# Mutating a minibinder against a YwpF family protein

The surface covered by the binder on this target, a YwpF family protein from Bacillaceae, consisted of several β-strands, a neighbouring loop and the N-terminal segment. Leucine and isoleucine side chains gave it a nonpolar character, interspersed with polar and charged groups, many of them acidic. The 94-residue minibinder lay against it with its third and fourth helices.

Target sequence: MKTFKLVALEIKLSNSTNEDYHSLELIDGLIINKETEENRWIIEALLPNASLPYFEEIFKQNEPLKLHATISKTSNDPANFTANIINITTMERQFSVLLEGMLTGRRILSPEMILKNLIEQGLSGHTLLQEFTHRLHEKRKTRSAFK

Starting binder sequence: SNEEIVEEILELLKEFVSEETYEKLVELGEQMLEAKNFNEFTFPFVPVAKMIMKIYEELELNEEEEEKVRKATSLLVRLLEEMREYFKRLEAAQ

Co-folded model of the target and the binder:
């Protein structure tokens, strides 16, 4: 099993439309790929106490959460999870929420979006073509990059 | 036994951390073994998992070294799963 840094986390609010994901102020976090056929992962997020009542309510009701998790680098595509809270640890100014969930999919950047992002980074000419080609091959070969 | 699992985790991680960090890992390992409920177990579990994450961030591991760190992670998660199931059964027995 391999441990990765969780660098961004969004949650779907239970009282909103399907497209309303709320970005969390992530202090720190980790994610562990259990490397099972069921695509099960362990997710930990250290969060400011402002959101604690919301997470405590979800935990009490044992409700599944839909998450968008960005893993290792802020530039990576978010991964989609459906997860349950398995524990909450409270501290003076922050809390740690521990979740277990299943990877349900990931947002796949189209080739057009990859190209746009590279142009916005200032790449052009040969360097742009080389990096674009690399990103397309890397994406195809590294689907299991979270192993 | 759970004591053997914790000892193996500590032994696998020893070469990748400072002496100060190792002493902290030993303390956290003891806290995991002394936990009386799942919340008391997860409190030391999270720092141990974060120390493993830091090994990946701070060191360039060869294949053999990475295998040791992956094994330590697998044992830690196995311990989490066993403790979660144990405390669920204990609570249900009341």

All structures and binding effects here were computed, and however believable they seem, none was measured. Each variant was made by mutating the running best, initially the starting binder.

1. Glycine in place of Phe45, methionine in place of Ile52 and glutamate in place of Arg70 were together predicted to be severely damaging. Phe45 had rested on target Leu98, Ile52 had grazed target Thr3, and Arg70 had formed a salt bridge with target Glu35. The variant could not be placed reliably. Glycine may have destabilised helix 3, and glutamate may have repelled the target's Glu35, but their effects could not be separated.

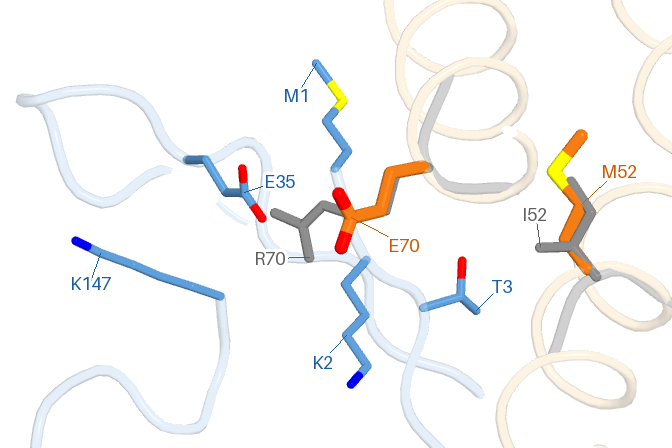
Glutamate in place of Arg70 and methionine in place of Ile52, overlaid on the earlier pose, with old side chains gray, new ones orange and target residues, including Thr3 and Glu35, blue. In every panel, a dashed line is a polar contact in that particular model; the description keeps to bonds found in a majority of the models.

2. With aspartate in place of Glu81, predicted affinity increased, and this variant became the running best. Both acids, on helix 4, paired with target Lys34 while lying near the like-charged target Glu100. The shorter side chain may have balanced attraction and repulsion better, although the unchanged contacts did not explain the gain.

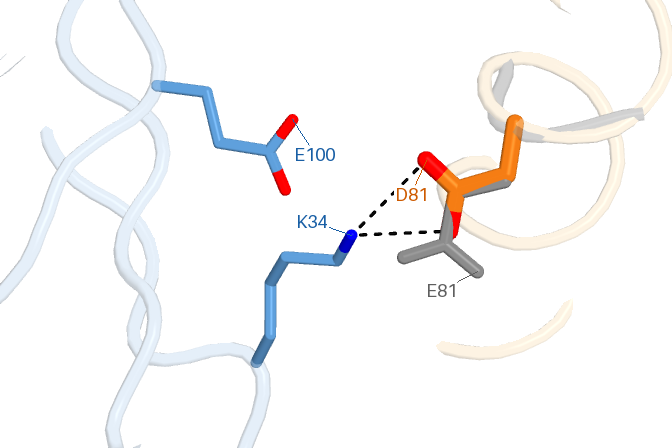
Aspartate in place of Glu81, with target Lys34 and Glu100.

3. Serine in place of Arg70 was predicted to be tolerated, but brought no gain and was not kept. Arginine's packing against target Met1 and salt bridge to target Glu35 gave way to a hydrogen bond with the Met1 backbone. That salt bridge therefore seemed dispensable.

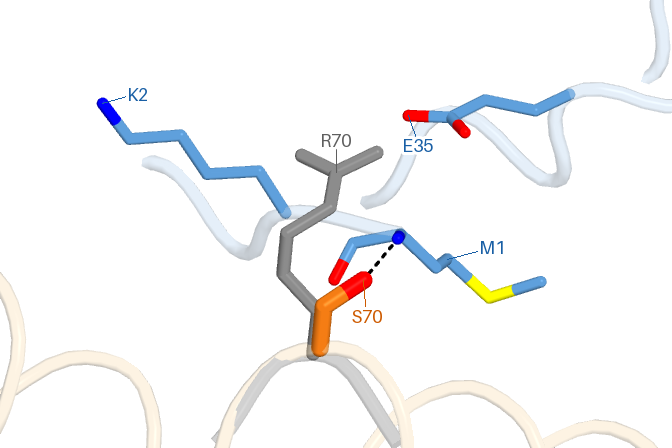
Serine in place of Arg70, near target Met1, Lys2 and Glu35.

4. Leucine in place of Asn39, tryptophan in place of Ser74 and leucine in place of Arg84 came out far behind in the prediction. Asn39 and Ser74 had hydrogen-bonded to the target backbone at Ile88 and Met1, respectively, while Arg84 had lain against target Ile86 and paired with target Glu100. No dependable complex emerged, perhaps because these polar interactions were disrupted together.

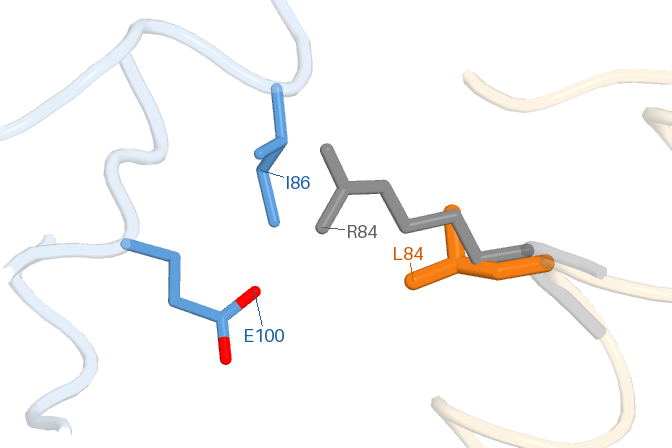
Leucine in place of Arg84, overlaid on the earlier pose beside target Ile86 and Glu100.

5. Arginine in place of Lys50 left predicted affinity about level and was not adopted. This helix 3 position kept its salt bridges to target Asp28 and Glu44, while its packing shifted from target Leu30 to Asp28. Either positive side chain apparently suited the acidic pair.

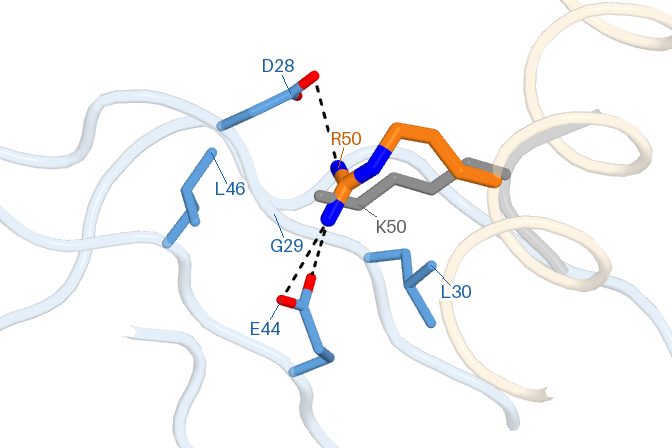
Arginine in place of Lys50, with target Asp28, Leu30 and Glu44.

6. With isoleucine in place of each of Val46, Ala49 and Arg70, predicted affinity decreased. Ile49 reached target Ile32 as well as Leu30, but Ile46 only brushed target Glu44, against which valine had packed, and Ile70 lost the bridge to target Glu35. The binder's Thr42 and Phe45 also came away from target Leu98, although its Leu80 gained contact there. Extra bulk on helix 3 may have disturbed how it sat on the strands.

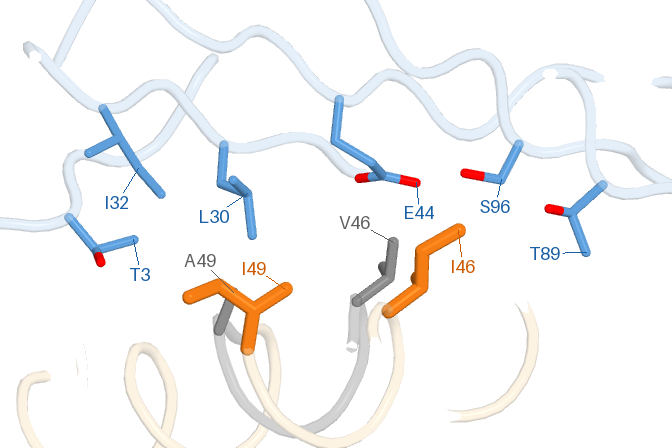
Isoleucine in place of Val46 and Ala49, near target Leu30, Ile32 and Glu44.

7. Valine in place of Thr73, lysine in place of Leu80 and tryptophan in place of Asp81 were predicted to be highly damaging. Thr73 had touched target Met1, Leu80 had skimmed target Ile42 and Leu98, and Asp81 had paired with target Lys34. The variant's position on the target was uncertain. Putting a charge beside nonpolar residues while removing a salt bridge was a plausible cause.

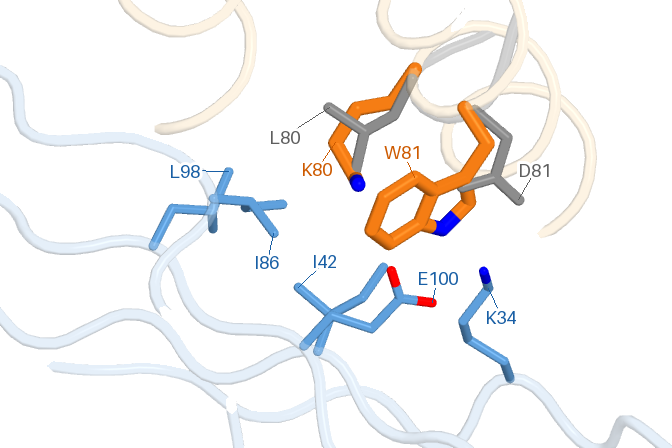
Tryptophan in place of Asp81 and lysine in place of Leu80, overlaid on the earlier pose near target Lys34, Ile42 and Leu98.

8. Phenylalanine in place of Ser74 came out level in the prediction and was set aside. The ring still lay against target Met1 but could not reproduce serine's hydrogen bond to that residue's backbone. Either the bond mattered little or nonpolar contact compensated.

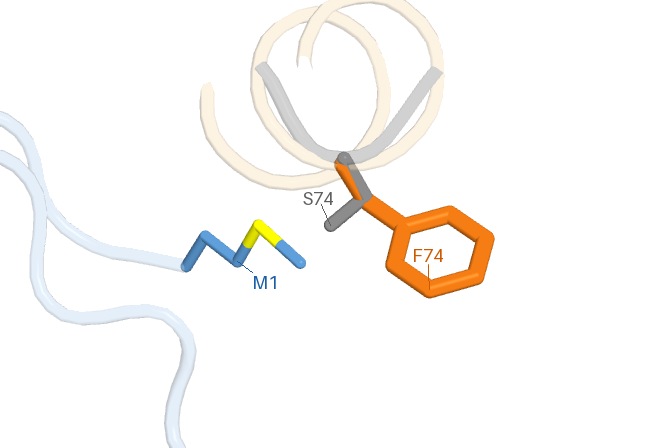
Phenylalanine in place of Ser74, beside target Met1.

9. Isoleucine in place of Ser74 was also predicted to be tolerated, leaving the running best unchanged. It contacted target Met1 without the hydrogen bond, and binder Arg70 lost its bridge to target Glu35 as binder Glu57 met target Lys5. This edge of the interface appeared adaptable.

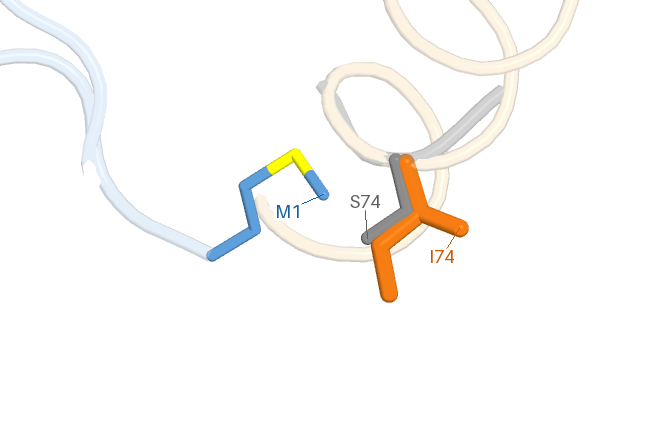
Isoleucine in place of Ser74, beside target Met1.

10. Glutamine in place of Met53 made little difference to predicted affinity and was not retained. Like methionine, it nestled against target Thr3, Phe4, Lys5 and Leu30, although binder Ala49 and Lys50 lost contact with that leucine. A flexible side chain of similar length seemed sufficient, even with a polar tip.

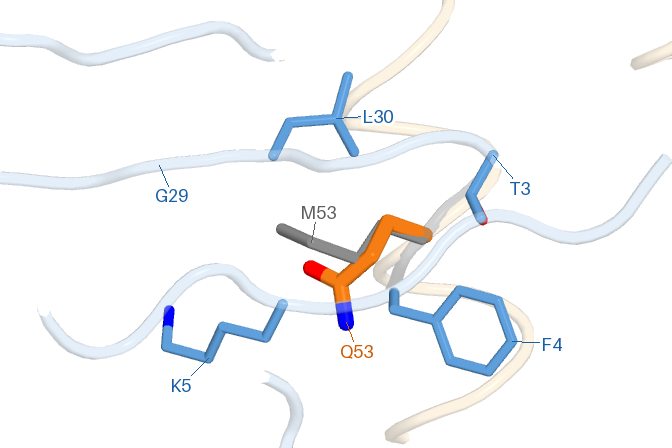
Glutamine in place of Met53, among target Thr3, Phe4, Lys5 and Leu30.

11. With aspartate in place of Lys50, predicted affinity decreased sharply. Lysine had bridged target Asp28 and Glu44, whereas the variant was modelled in a different pose, with Asp50 hydrogen-bonded to target His137 and Ser144. Repulsion from the acidic pair probably disfavored the original arrangement.

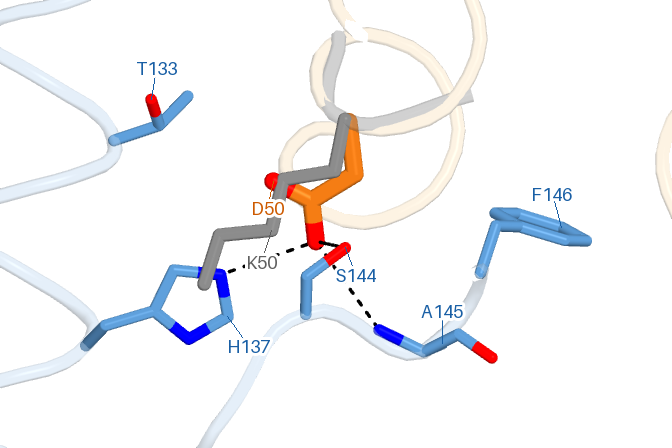
Aspartate in place of Lys50, with the old binder overlaid on the new pose near target His137 and Ser144.

12. Valine in place of Thr42, tryptophan in place of Phe45 and arginine in place of Lys50 came out ahead in the prediction, and all joined Asp81 in the running best. Val42 gave up threonine's hydrogen bonds to target Asn87 and Thr89 but stayed against target Asn87 and Leu98. Trp45 only lightly touched target Ile32, Ile42 and Leu98, while Arg50 preserved the bridges to the acidic pair. Elsewhere, binder Asn39 gained a hydrogen bond to target Asn87, and binder Leu80 settled onto target Leu98. Since arginine alone had been neutral, the gain probably involved one or both of the other mutations.

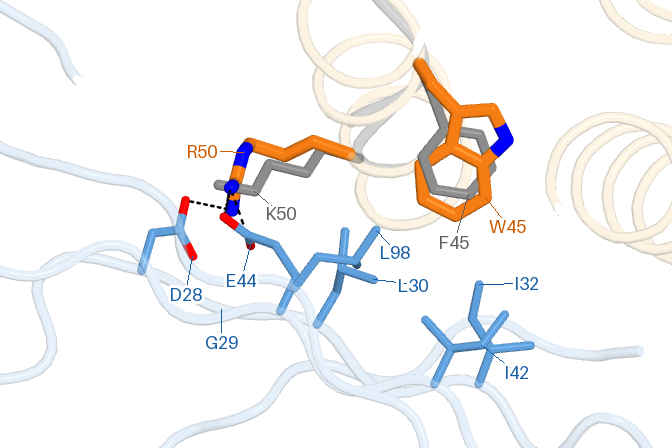
Arginine in place of Lys50 and tryptophan in place of Phe45, with target Asp28, Ile32, Ile42, Glu44 and Leu98.

13. Isoleucine in place of Thr73, with glutamate in place of both Val77 and Arg84, fell far behind in the prediction. Thr73 had contacted target Met1 and Ile32, and Val77 had sat among target Met1, Ile32, Lys34 and Ile42. No trustworthy pose was found. The old one would likely have buried a charge at binder position 77 and turned the attraction to target Glu100 into repulsion.

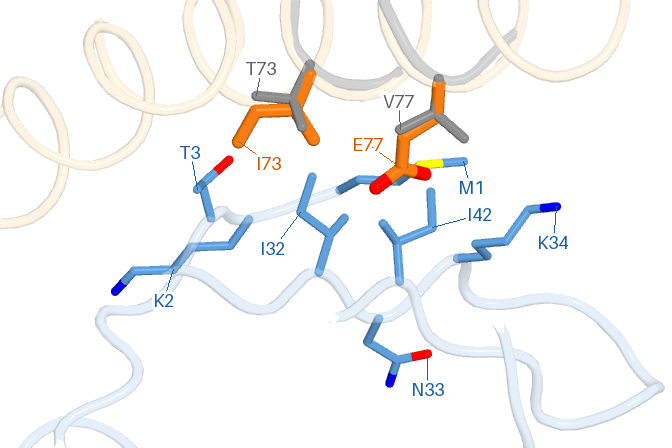
Glutamate in place of Val77 and isoleucine in place of Thr73, overlaid on the earlier pose near target Met1, Ile32, Lys34 and Ile42.

14. Valine in place of Thr21, lysine in place of Phe43 and lysine in place of Arg50 were predicted to be tolerated together, and were not carried forward. Position 21, on helix 2, made no consistent target contact. Lys43 leaned on target Thr89 as phenylalanine had, presumably through its hydrocarbon stem, and Lys50 maintained the bridges to target Asp28 and Glu44.

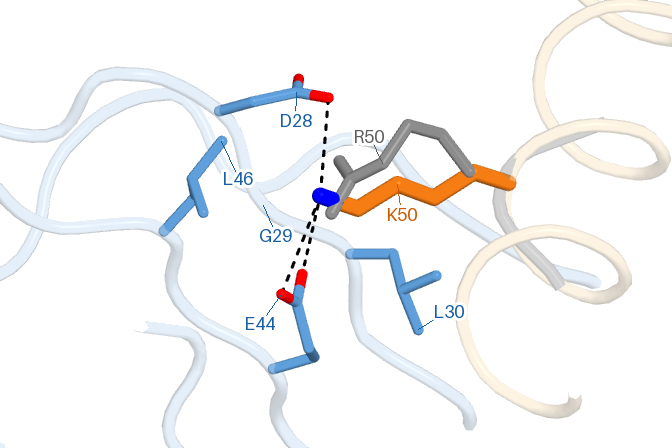
Lysine in place of Arg50, with target Asp28, Leu30 and Glu44.

15. Tyrosine in place of both Arg70 and Val77, with phenylalanine in place of Arg84, decreased predicted affinity greatly. The mutations removed the charges that had paired with target Glu35 and Glu100, and the binder could no longer be positioned with confidence. Tyrosine may also have been too large for valine's niche beside target Ile32 and Ile42.

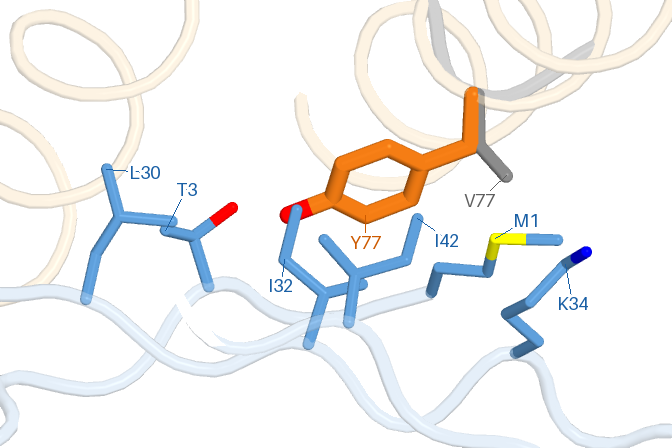
Tyrosine in place of Val77, overlaid on the earlier pose among target Met1, Ile32, Lys34 and Ile42.

16. Histidine in place of Tyr56 was neutral in the prediction and was not kept. Either ring lay against target Lys2, suggesting that tyrosine was not specifically required. Binder Arg70 also came against that lysine, adding contact but bringing like charges together.

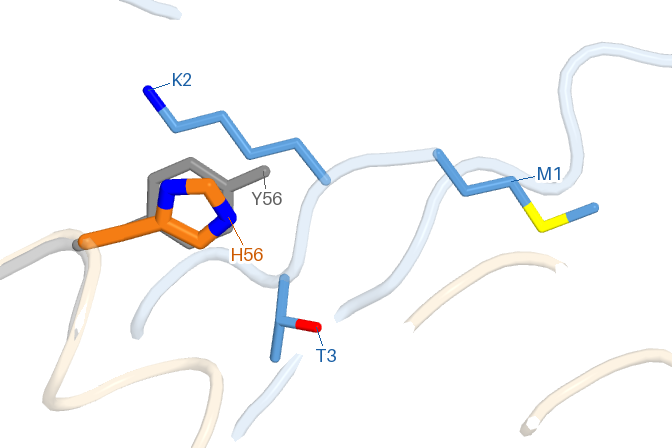
Histidine in place of Tyr56, beside target Met1, Lys2 and Thr3.

The best design overall was variant 12, which came out far ahead of the starting binder in the prediction. It carried valine in place of Thr42, tryptophan in place of Phe45, arginine in place of Lys50 and aspartate in place of Glu81.

Final binder sequence: SNEEIVEEILELLKEFVSEETYEKLVELGEQMLEAKNFNEFVFPWVPVARMIMKIYEELELNEEEEEKVRKATSLLVRLLDEMREYFKRLEAAQ

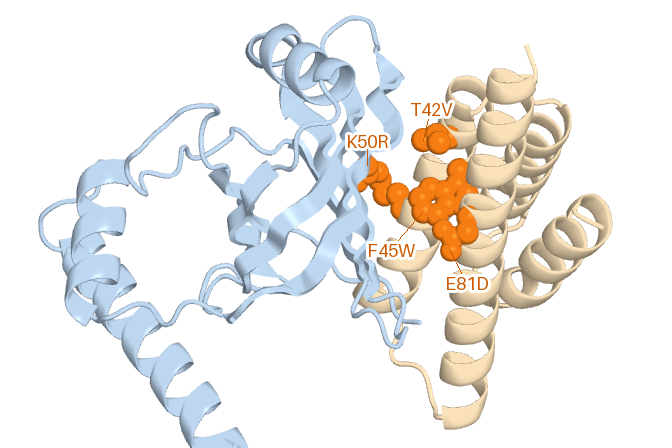
The final complex, with the target pale blue, the binder pale orange and side chains that differ from the start as orange spheres.

On binder helix 3, the predictions most clearly favored a positive side chain at position 50, either lysine or arginine, facing target Asp28 and Glu44. They also favored Val42 and Trp45 near target Leu98, though these were tested only together and with Arg50. Small side chains at binder positions 46 and 49 seemed preferable, again on evidence from a combined variant.

On helix 4, the predictions favored aspartate over glutamate at position 81, beside target Lys34. They were also consistent with a compact nonpolar residue at binder position 77, against target Ile32 and Ile42, and with arginine at position 84, reaching target Ile86 and Glu100. Every variant that altered either of these last two positions fell far behind, but each carried other mutations too.

Binder positions 43, 53, 56, 70 and 74 each accepted at least one alternative without predicted gain. The clearest thing to avoid was a negative charge at position 50. More tentatively, the predictions disfavored glycine within helix 3, charged or oversized side chains against the target's nonpolar patch, and the removal of several polar interactions at once.